# Fitting a minibinder to a GAF domain protein, mutation by mutation

A phenylalanine near the start of the target chain lends an aromatic ring to a binding site built largely from helices. Leucines and alanines continue the surface, with a histidine toward its far end. The target is a GAF domain-containing protein from Herbihabitans rhizosphaerae, possibly just one domain of it, and the binder has 70 residues.

Target sequence: MLASRAAEFLEVTAAAVIATGETATVELAVGSSEAARLTALLQVRYSEGPGIEAFDRGAPVTCSDLADAPERWATFAPTAREFDYSAAHAFPMRLREQKVGALLAFDNRPGELTASMTELGGALATAATLGLLHHRALRGQAATAEQLKGTLSSKIRIEQAKGVLAERMQTTVDDAFATLRERARQQNLMLLDAAEAVLSDEIEPPDQR

Starting binder: PSFFASILDASNSNERKRELIDFLRQVLGDVAADSDLIDDEDEKEEFVKLVDFIKSLERSIEENDEERRR

Predicted structure:
């Protein structure tokens, strides 16, 4: 959502965000399109490109014409041009000393950013920084609480489902568990959801064919 | 020449500025709803910078509206 809105407001072809993961190194890429995401991910994989430079320097990095960039970015520039990007601009995402990532803008036309668009890119990068840090905090807190609660609750329900399924199938608990896992995988369900279906099922358990 | 004048400077850009303000306010609202996350001084500073940017957009809209009313 943020990347797509950034592309709209900056009036560029596409936008992307690269960001640190749990470490201080850039590990993640999202984009307004799959092409933008892959172009950003390339920078992460090869530690090369305008996003990486903006992240490292803590300052905007721009290239008004990627045709002129192969010596600077031997891998990124030709690949970005294969996606029809002719210009790339990067805005650092940081809190003073803390480097968070970079906001990227890719345009299919060569050109420099105006002062107004540079100011806008900076504001969008600030918004992305705040949004990303608070999203991480919410995910971390929710994941931790849900993991603890879910592990205890899920273990109890899964063990109950294994016992019910083993009795109905006249098999071992281990075989019943293998069946439960395979059913969850085939139906793209969480293991707990499959267990709940067995426990709530007023009909025969799934056939083992 | 000013071929590449910012959309922020054109008269129809007030609608775009209002859209941008609405988007930035949504981001600030989501952040402010998790008030424990704003206690960090560096995050508070960035929050204030974004508020100030929104205010500058609002002033630009008012200035353009006054000129158009003439």
């Amino acid at each position: 959502m943020l990347a797509s809105r950034a592309a709209e407001f900056l009036e560029v072809t596409a936008a992307a965000v690269i960001a640190t993961g749990e470490t201080a190194t850039v590990e993640l890429a999202v984009g307004s399109s799959e092409a933008a995401r892959l172009t950003a991910l390339l920078q992460v994989r090869y530690s090369e490109g305008p996003g990486i430079e903006a992240f490292d320097r803590g300052a905007p990095v721009t290239c008004s014409d990627l045709a002129d960039a192969p010596e600077r970015w031997a891998t990124f520039a030709p690949t970005a041009r294969e996606f029809d990007y002719s210009a790339a601009h990067a805005f650092p995402m940081r809190l003073r000393e803390q480097k968070v990532g970079a906001l990227l803008a890719f345009d299919n036309r060569p050109g420099e950013l105006t002062a107004s668009m540079t100011e806008l890119g900076g504001a969008l990068a600030t918004a992305a920084t705040l949004g990303l840090l608070h999203h991480r905090a919410l995910r971390g807190q929710a994941a931790t609480a849900e993991q603890l609660k879910g592990t205890l609750s899920s273990k109890i329900r899964i063990e109950q489902a294994k016992g019910v399924l083993a009795e109905r199938m006249q098999t071992t608990v281990d075989d019943a568990f293998a069946t439960l896992r395979e059913r969850a995988r085939q139906q793209n369900l969480m293991l707990l959801d499959a267990a709940e279906a067995v426990l709530s099922d007023e009909i025969e358990p799934p056939d083992q064919r | 020449p000013s071929f590449f004048a910012s959309i922020l400077d054109a008269s129809n850009s007030n609608e775009r500025k209002r859209e941008l303000i609405d988007f930035l306010r949504q981001v600030l609202g989501d952040v402010a709803a998790d008030s424990d996350l704003i206690d960090d001084e560096d995050e508070k500073e960035e929050f204030v910078k974004l508020v100030d940017f929104i205010k500058s957009l609002e002033r630009s809209i008012e200035e353009n509206d006054e000129e158009r009313r003439r």

At the outset, the binder's first helix lies against target F9, L120 and A127, while its third runs past target A123, T126 and L95. All structures and binding outcomes here are computed, not measured. Each design mutates the parent, meaning the best binder so far, and is compared with it.

## A32S

What is the likely consequence of A32S for target engagement?

Result: Probably no change. Neither side chain makes lasting contact with the target from this spot in helix 1, so the added hydroxyl has no evident partner there. The parent stays.

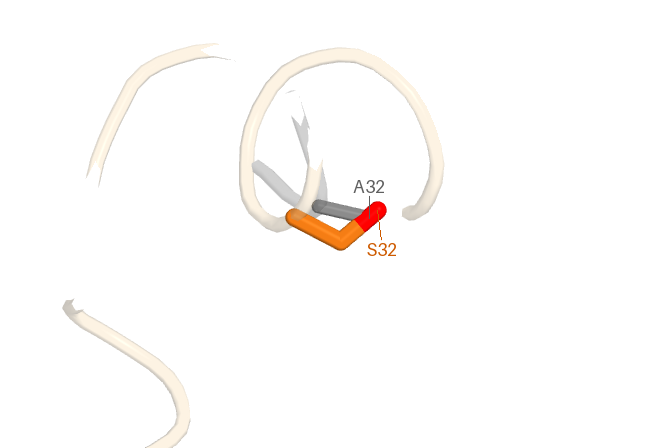
A32S, with no target residue near enough to draw; in the close-ups, old side chains are gray, new ones orange and target residues blue. The close-ups each come from a single predicted structure, whose polar contacts are dashed; the text goes by what most predictions agree on, which may be fewer bonds.

## E46L

True or false: the E46L variant is predicted to bind less tightly than the parent.

Result: False; it is predicted to bind more tightly. The helix 3 glutamate rests against target L95, T126 and L130, hydrogen bonding to T126. Leucine gives up that bond, keeps all three neighbours and adds target T129. A hydrocarbon side chain plausibly suits this leucine-flanked patch better than a partly buried charge. This design becomes the parent.

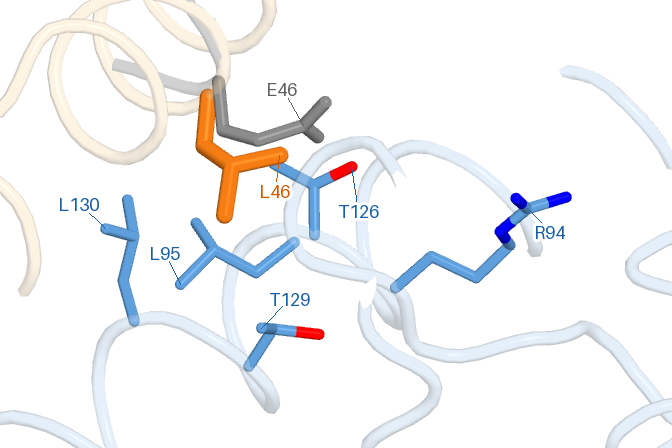
E46L among target R94, L95, T126, T129 and L130, with the old binder overlaid on the new pose.

## E19W

Is it correct to say that E19W outperforms the parent in predicted binding?

Result: No, it underperforms badly. In helix 1, E19 only grazes target R5 and F9. Tryptophan might seem a natural partner for F9, but the variant cannot be placed reliably on the target. The bulky ring may not fit, and we keep the parent.

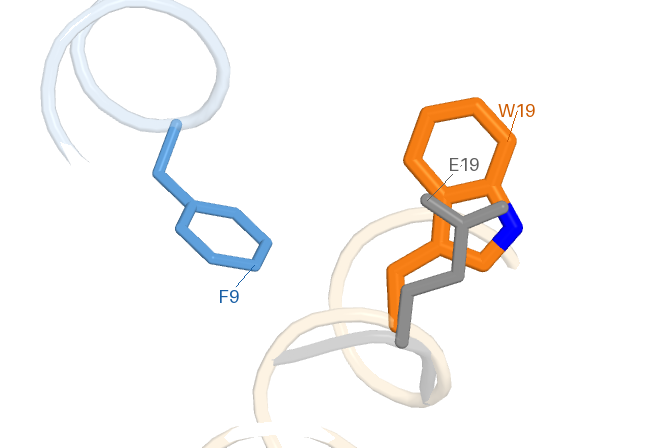
E19W beside target F9.

## L46F

If you tried L46F, what would you anticipate for binding?

Result: A steep predicted decline. Leucine nestles among target L95, T126, T129 and L130, whereas phenylalanine leaves the binding mode uncertain. Both are hydrophobic, so the rigid ring's size or shape is the likely problem. Leucine stays.

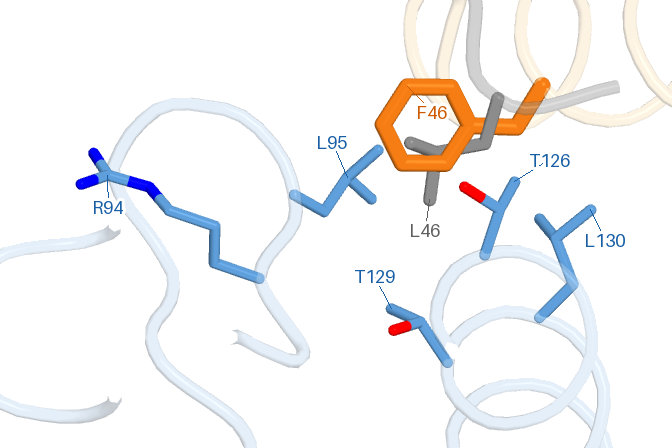
L46F with target R94, L95, T126, T129 and L130.

## D39A+L50F

What should D39A+L50F do to target engagement?

Result: Probably much weaker engagement, with no convincing complex. Binder D39, in helix 2, has no regular target partner, while L50, in helix 3, lies against target A123, T126 and A127. Crowding those small residues with a ring is a plausible cause, but the two mutations are not separated. Neither is kept.

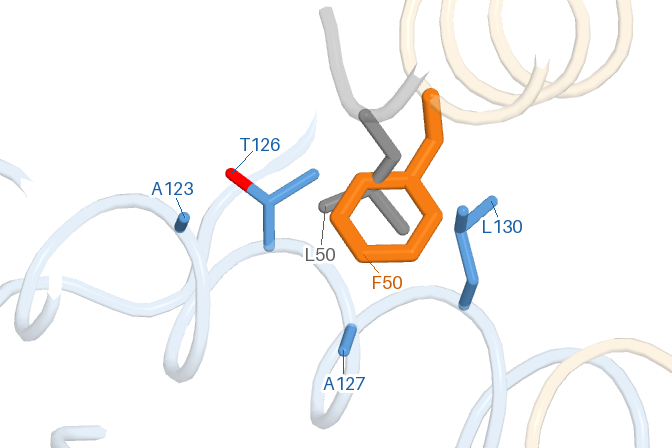
L50F facing target A123, T126, A127 and L130.

## L37M

True or false: L37M loosens predicted binding relative to the parent.

Result: False; predicted binding is roughly equal. The helix 2 leucine touches target H134, and the more flexible methionine lets that contact lapse. It appears to contribute little in this parent, which is retained.

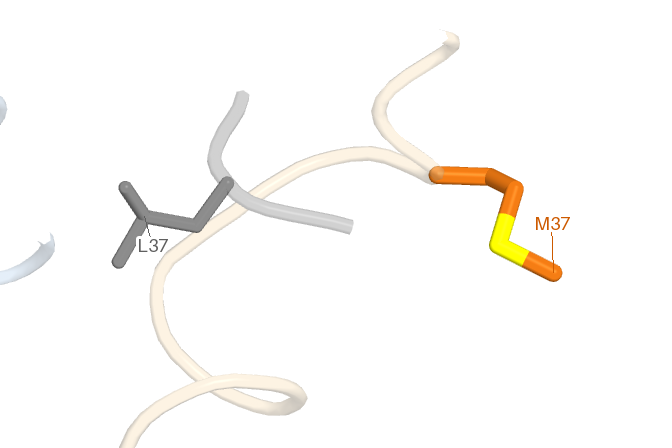
L37M, with the old binder overlaid on the new pose and no target residue near enough to draw.

## D30P+N64E

Would it be correct to expect D30P+N64E to outperform the parent?

Result: Yes, its predicted binding is far stronger. In helix 1, D30's backbone hydrogen bond to target H134 gives way to a glancing proline contact. Position 64, in helix 3, stays off the interface with either residue.

The binder repositions: its R16 meets target E11 and its I38 reaches target A137 and L138, while its D42 leaves target R96. Proline's constrained backbone may encourage the move, but neither mutation can be credited alone. Both enter the new parent.

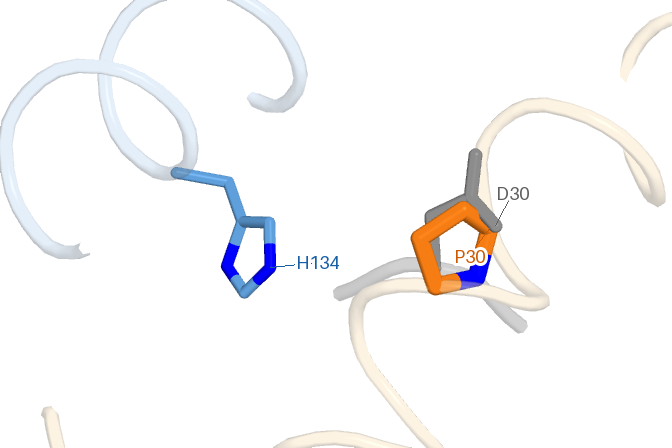
D30P next to target H134.

## I38W+L46S

Suppose you tried I38W+L46S: how would you expect binding to respond?

Result: A large predicted decline. Tryptophan loses the helix 2 isoleucine's contacts with target A137 and L138. Serine keeps only target L130 of the leucine's neighbours, probably being too short and polar to fill the patch. The binder also moves, pulling its E43 off target L130 and H134. Either mutation could be responsible, and both are dropped.

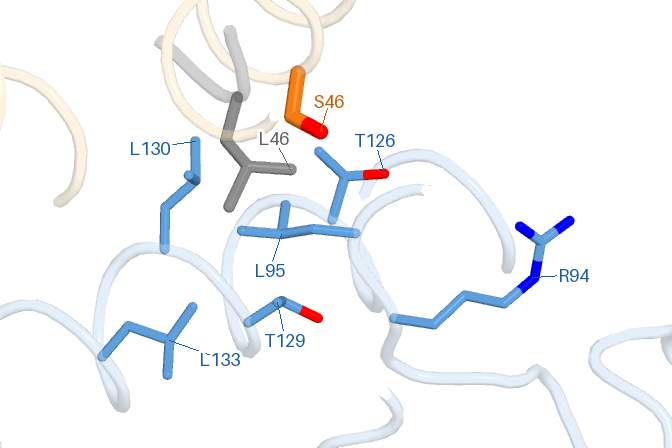
L46S with target R94, L95, T126, T129, L130 and L133.

## F4Y

Can you predict the consequence of F4Y for target engagement?

Result: Probably no change. In this pose, neither ring in the binder's N-terminal loop engages the target consistently. The binder settles differently, gaining a hydrogen bond from its D9 to target S116 but losing R16's contact with target E11 and L50's with target L130. These changes may offset each other. The parent stands.

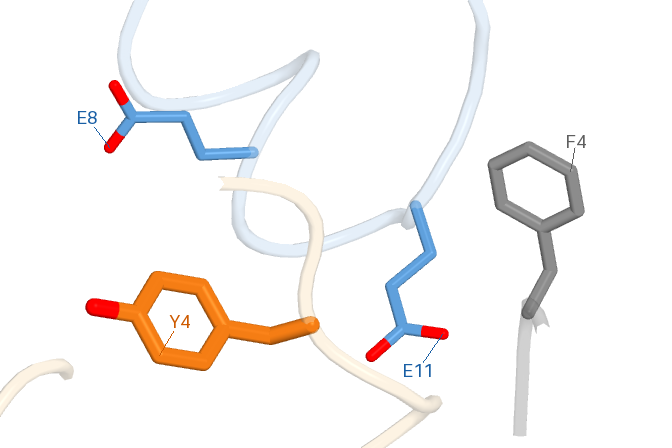
F4Y near target E8 and E11, with the old binder overlaid on the new pose.

## F23I

True or false: the F23I variant has weaker predicted binding than the parent.

Result: True, and by a wide margin. From helix 1, the phenylalanine spans target L2, R5 and F9; isoleucine reaches only F9. Binder R16 also loses target E11, though V27 picks up target L130. The broad ring seems to cover a surface that a smaller, branched side chain cannot, so F23 stays.

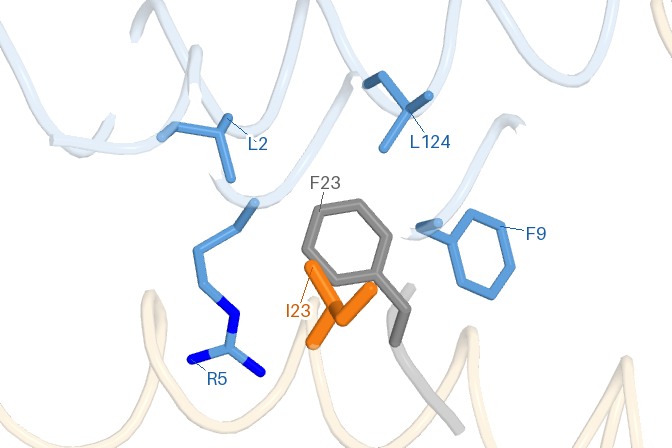
F23I with target L2, R5, F9 and L124.

## V27A

Is it fair to say that V27A beats the parent in modelled binding?

Result: No, it falls far short. The helix 1 valine sits against target A127, and with alanine no dependable binding mode emerges. Facing so small a target residue, the binder probably has to supply the bulk itself. Valine is retained.

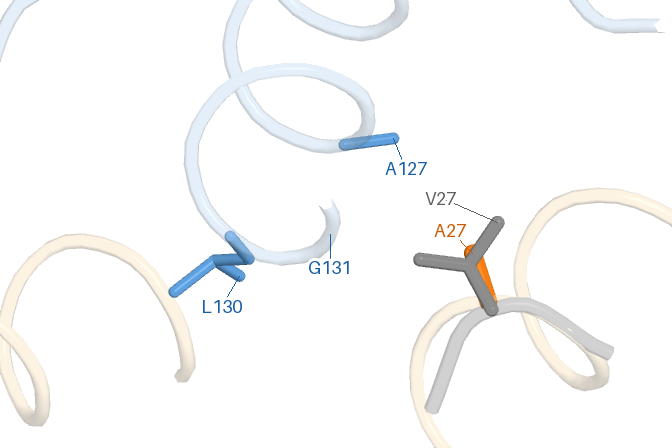
V27A opposite target A127, L130 and G131.

## E43I

What would you anticipate for binding if you tried E43I?

Result: A predicted improvement. The helix 3 glutamate touches target L130 and hydrogen bonds to target H134. Isoleucine instead meets target L95 and L133, nonpolar partners that likely suit it well.

The binder adjusts too: its P30 and L37 take over from V31 and D34 against target H134, and L37 also reaches target A137. This design becomes the parent.

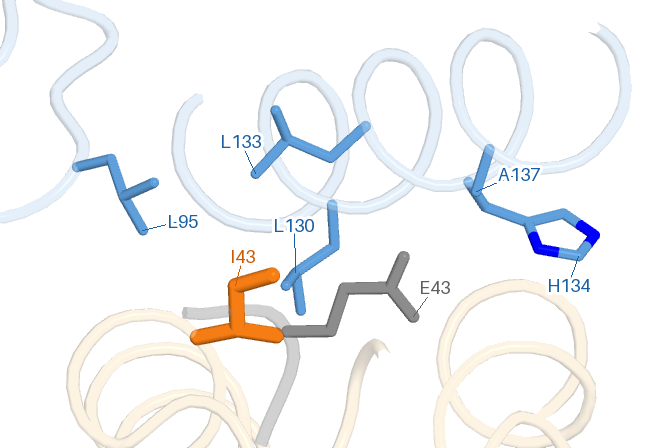
E43I among target L95, L130, L133, H134 and A137.

## F3Y+L28Y

What do you predict F3Y+L28Y does to target engagement?

Result: Probably weaker engagement. In the N-terminal loop, F3 lies along target R109, P110 and G111. Tyrosine keeps R109 and hydrogen bonds to target D107, but loses the other two. In helix 1, position 28 merely brushes target L130 either way. The new bond may not repay the lost packing, although L28Y could also contribute. The parent stays.

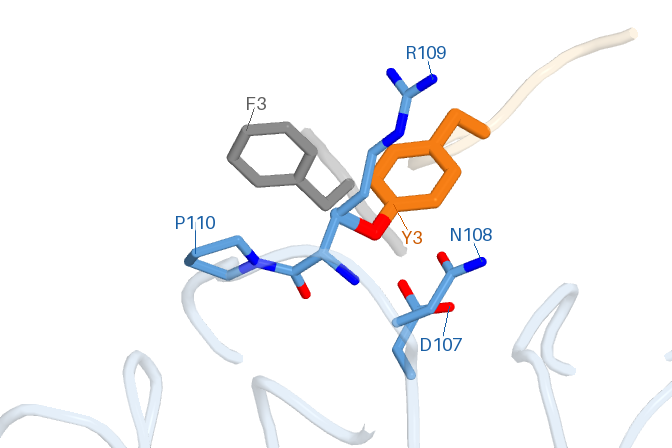
F3Y beside target D107, N108, R109 and P110.

## S6D

True or false: S6D is expected to bind less tightly than the parent.

Result: False; expected binding is about equal. Aspartate preserves this loop position's contact with target S116 and adds a hydrogen bond to it, while binder F3 gains target D107. Such a bond may be worth little where water competes for it. Serine remains.

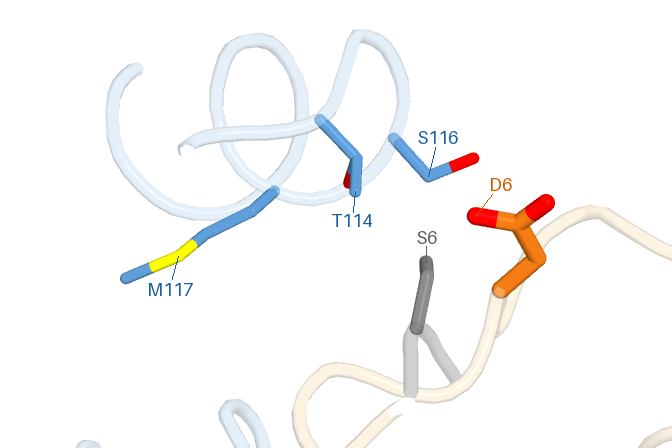
S6D near target T114, S116 and M117.

## L37P

Is it correct that L37P surpasses the parent in predicted binding?

Result: No, it does far worse. Leucine now touches target H134 and A137, and proline keeps only H134. Despite some new contacts elsewhere, binder P30 loses target H134, D42 loses target R96 and I43 loses target L95. Since methionine was tolerated in an earlier parent, proline may be distorting helix 2. It is not kept.

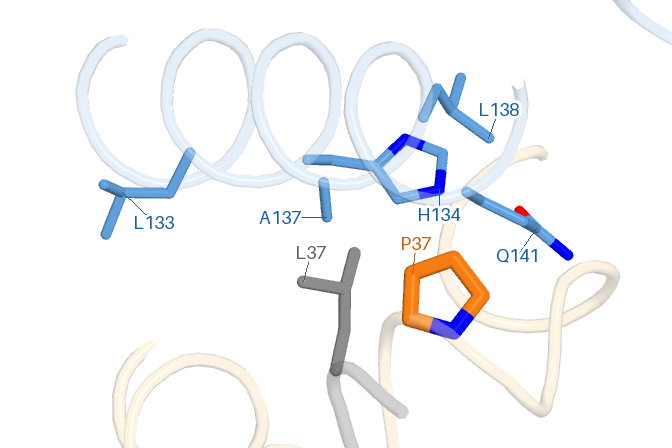
L37P with target L133, H134, A137, L138 and Q141.

## F4Y+D39G

If you tried F4Y+D39G, what binding outcome would you expect?

Result: Essentially no predicted change. In this parent, F4 is tucked against target V12, H89, D107, G111 and M117, and tyrosine keeps the same neighbours. Position 39 remains off the interface as glycine. Binder L8 gains target S116 and E119 without evident benefit, and the parent stands.

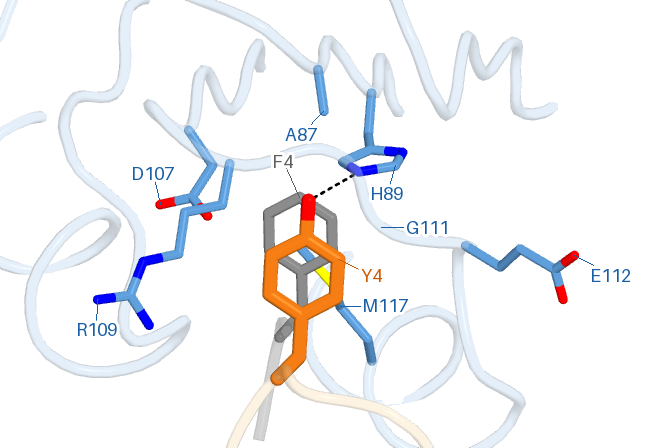
F4Y among target A87, H89, D107, R109, G111, E112 and M117.

## The best design

The best design carries D30P+E43I+L46 replacing E46+N64E, or in full, D30P+E43I+E46L+N64E. It is predicted to bind far better than the starting binder, with a confidently modelled interface.

Final binder: PSFFASILDASNSNERKRELIDFLRQVLGPVAADSDLIDDEDIKELFVKLVDFIKSLERSIEEEDEERRR

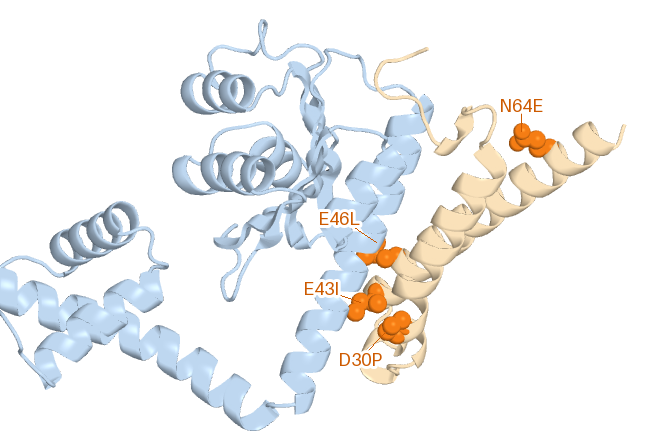
The final complex, with the target pale blue, the binder pale orange and side chains that differ from the start as orange spheres.

## What this target wants

The predictions favor nonpolar side chains of well-matched size. In binder helix 1, they favor an aromatic F23 across target L2, R5 and F9, and valine's bulk at 27 against target A127. In helix 3, I43 and L46 do better than glutamates around target L95, L130 and L133, while L50 and F53 cover the stretch around target A123.

At the edges, binder F3 and F4 rest on the target's loop around G111, and tyrosine is tolerated at 4. Binder R16 forms a salt bridge with target E11. P30, beside target H134, is favored together with E64.

The predictions argue against tryptophan at binder position 19, phenylalanine at 46, proline at 37, and shrinking 23 or 27. Serine at 46 and phenylalanine at 50 are suspect too, though each appears only alongside another mutation. Extra hydrogen bonds at the rim bring no clear predicted gain.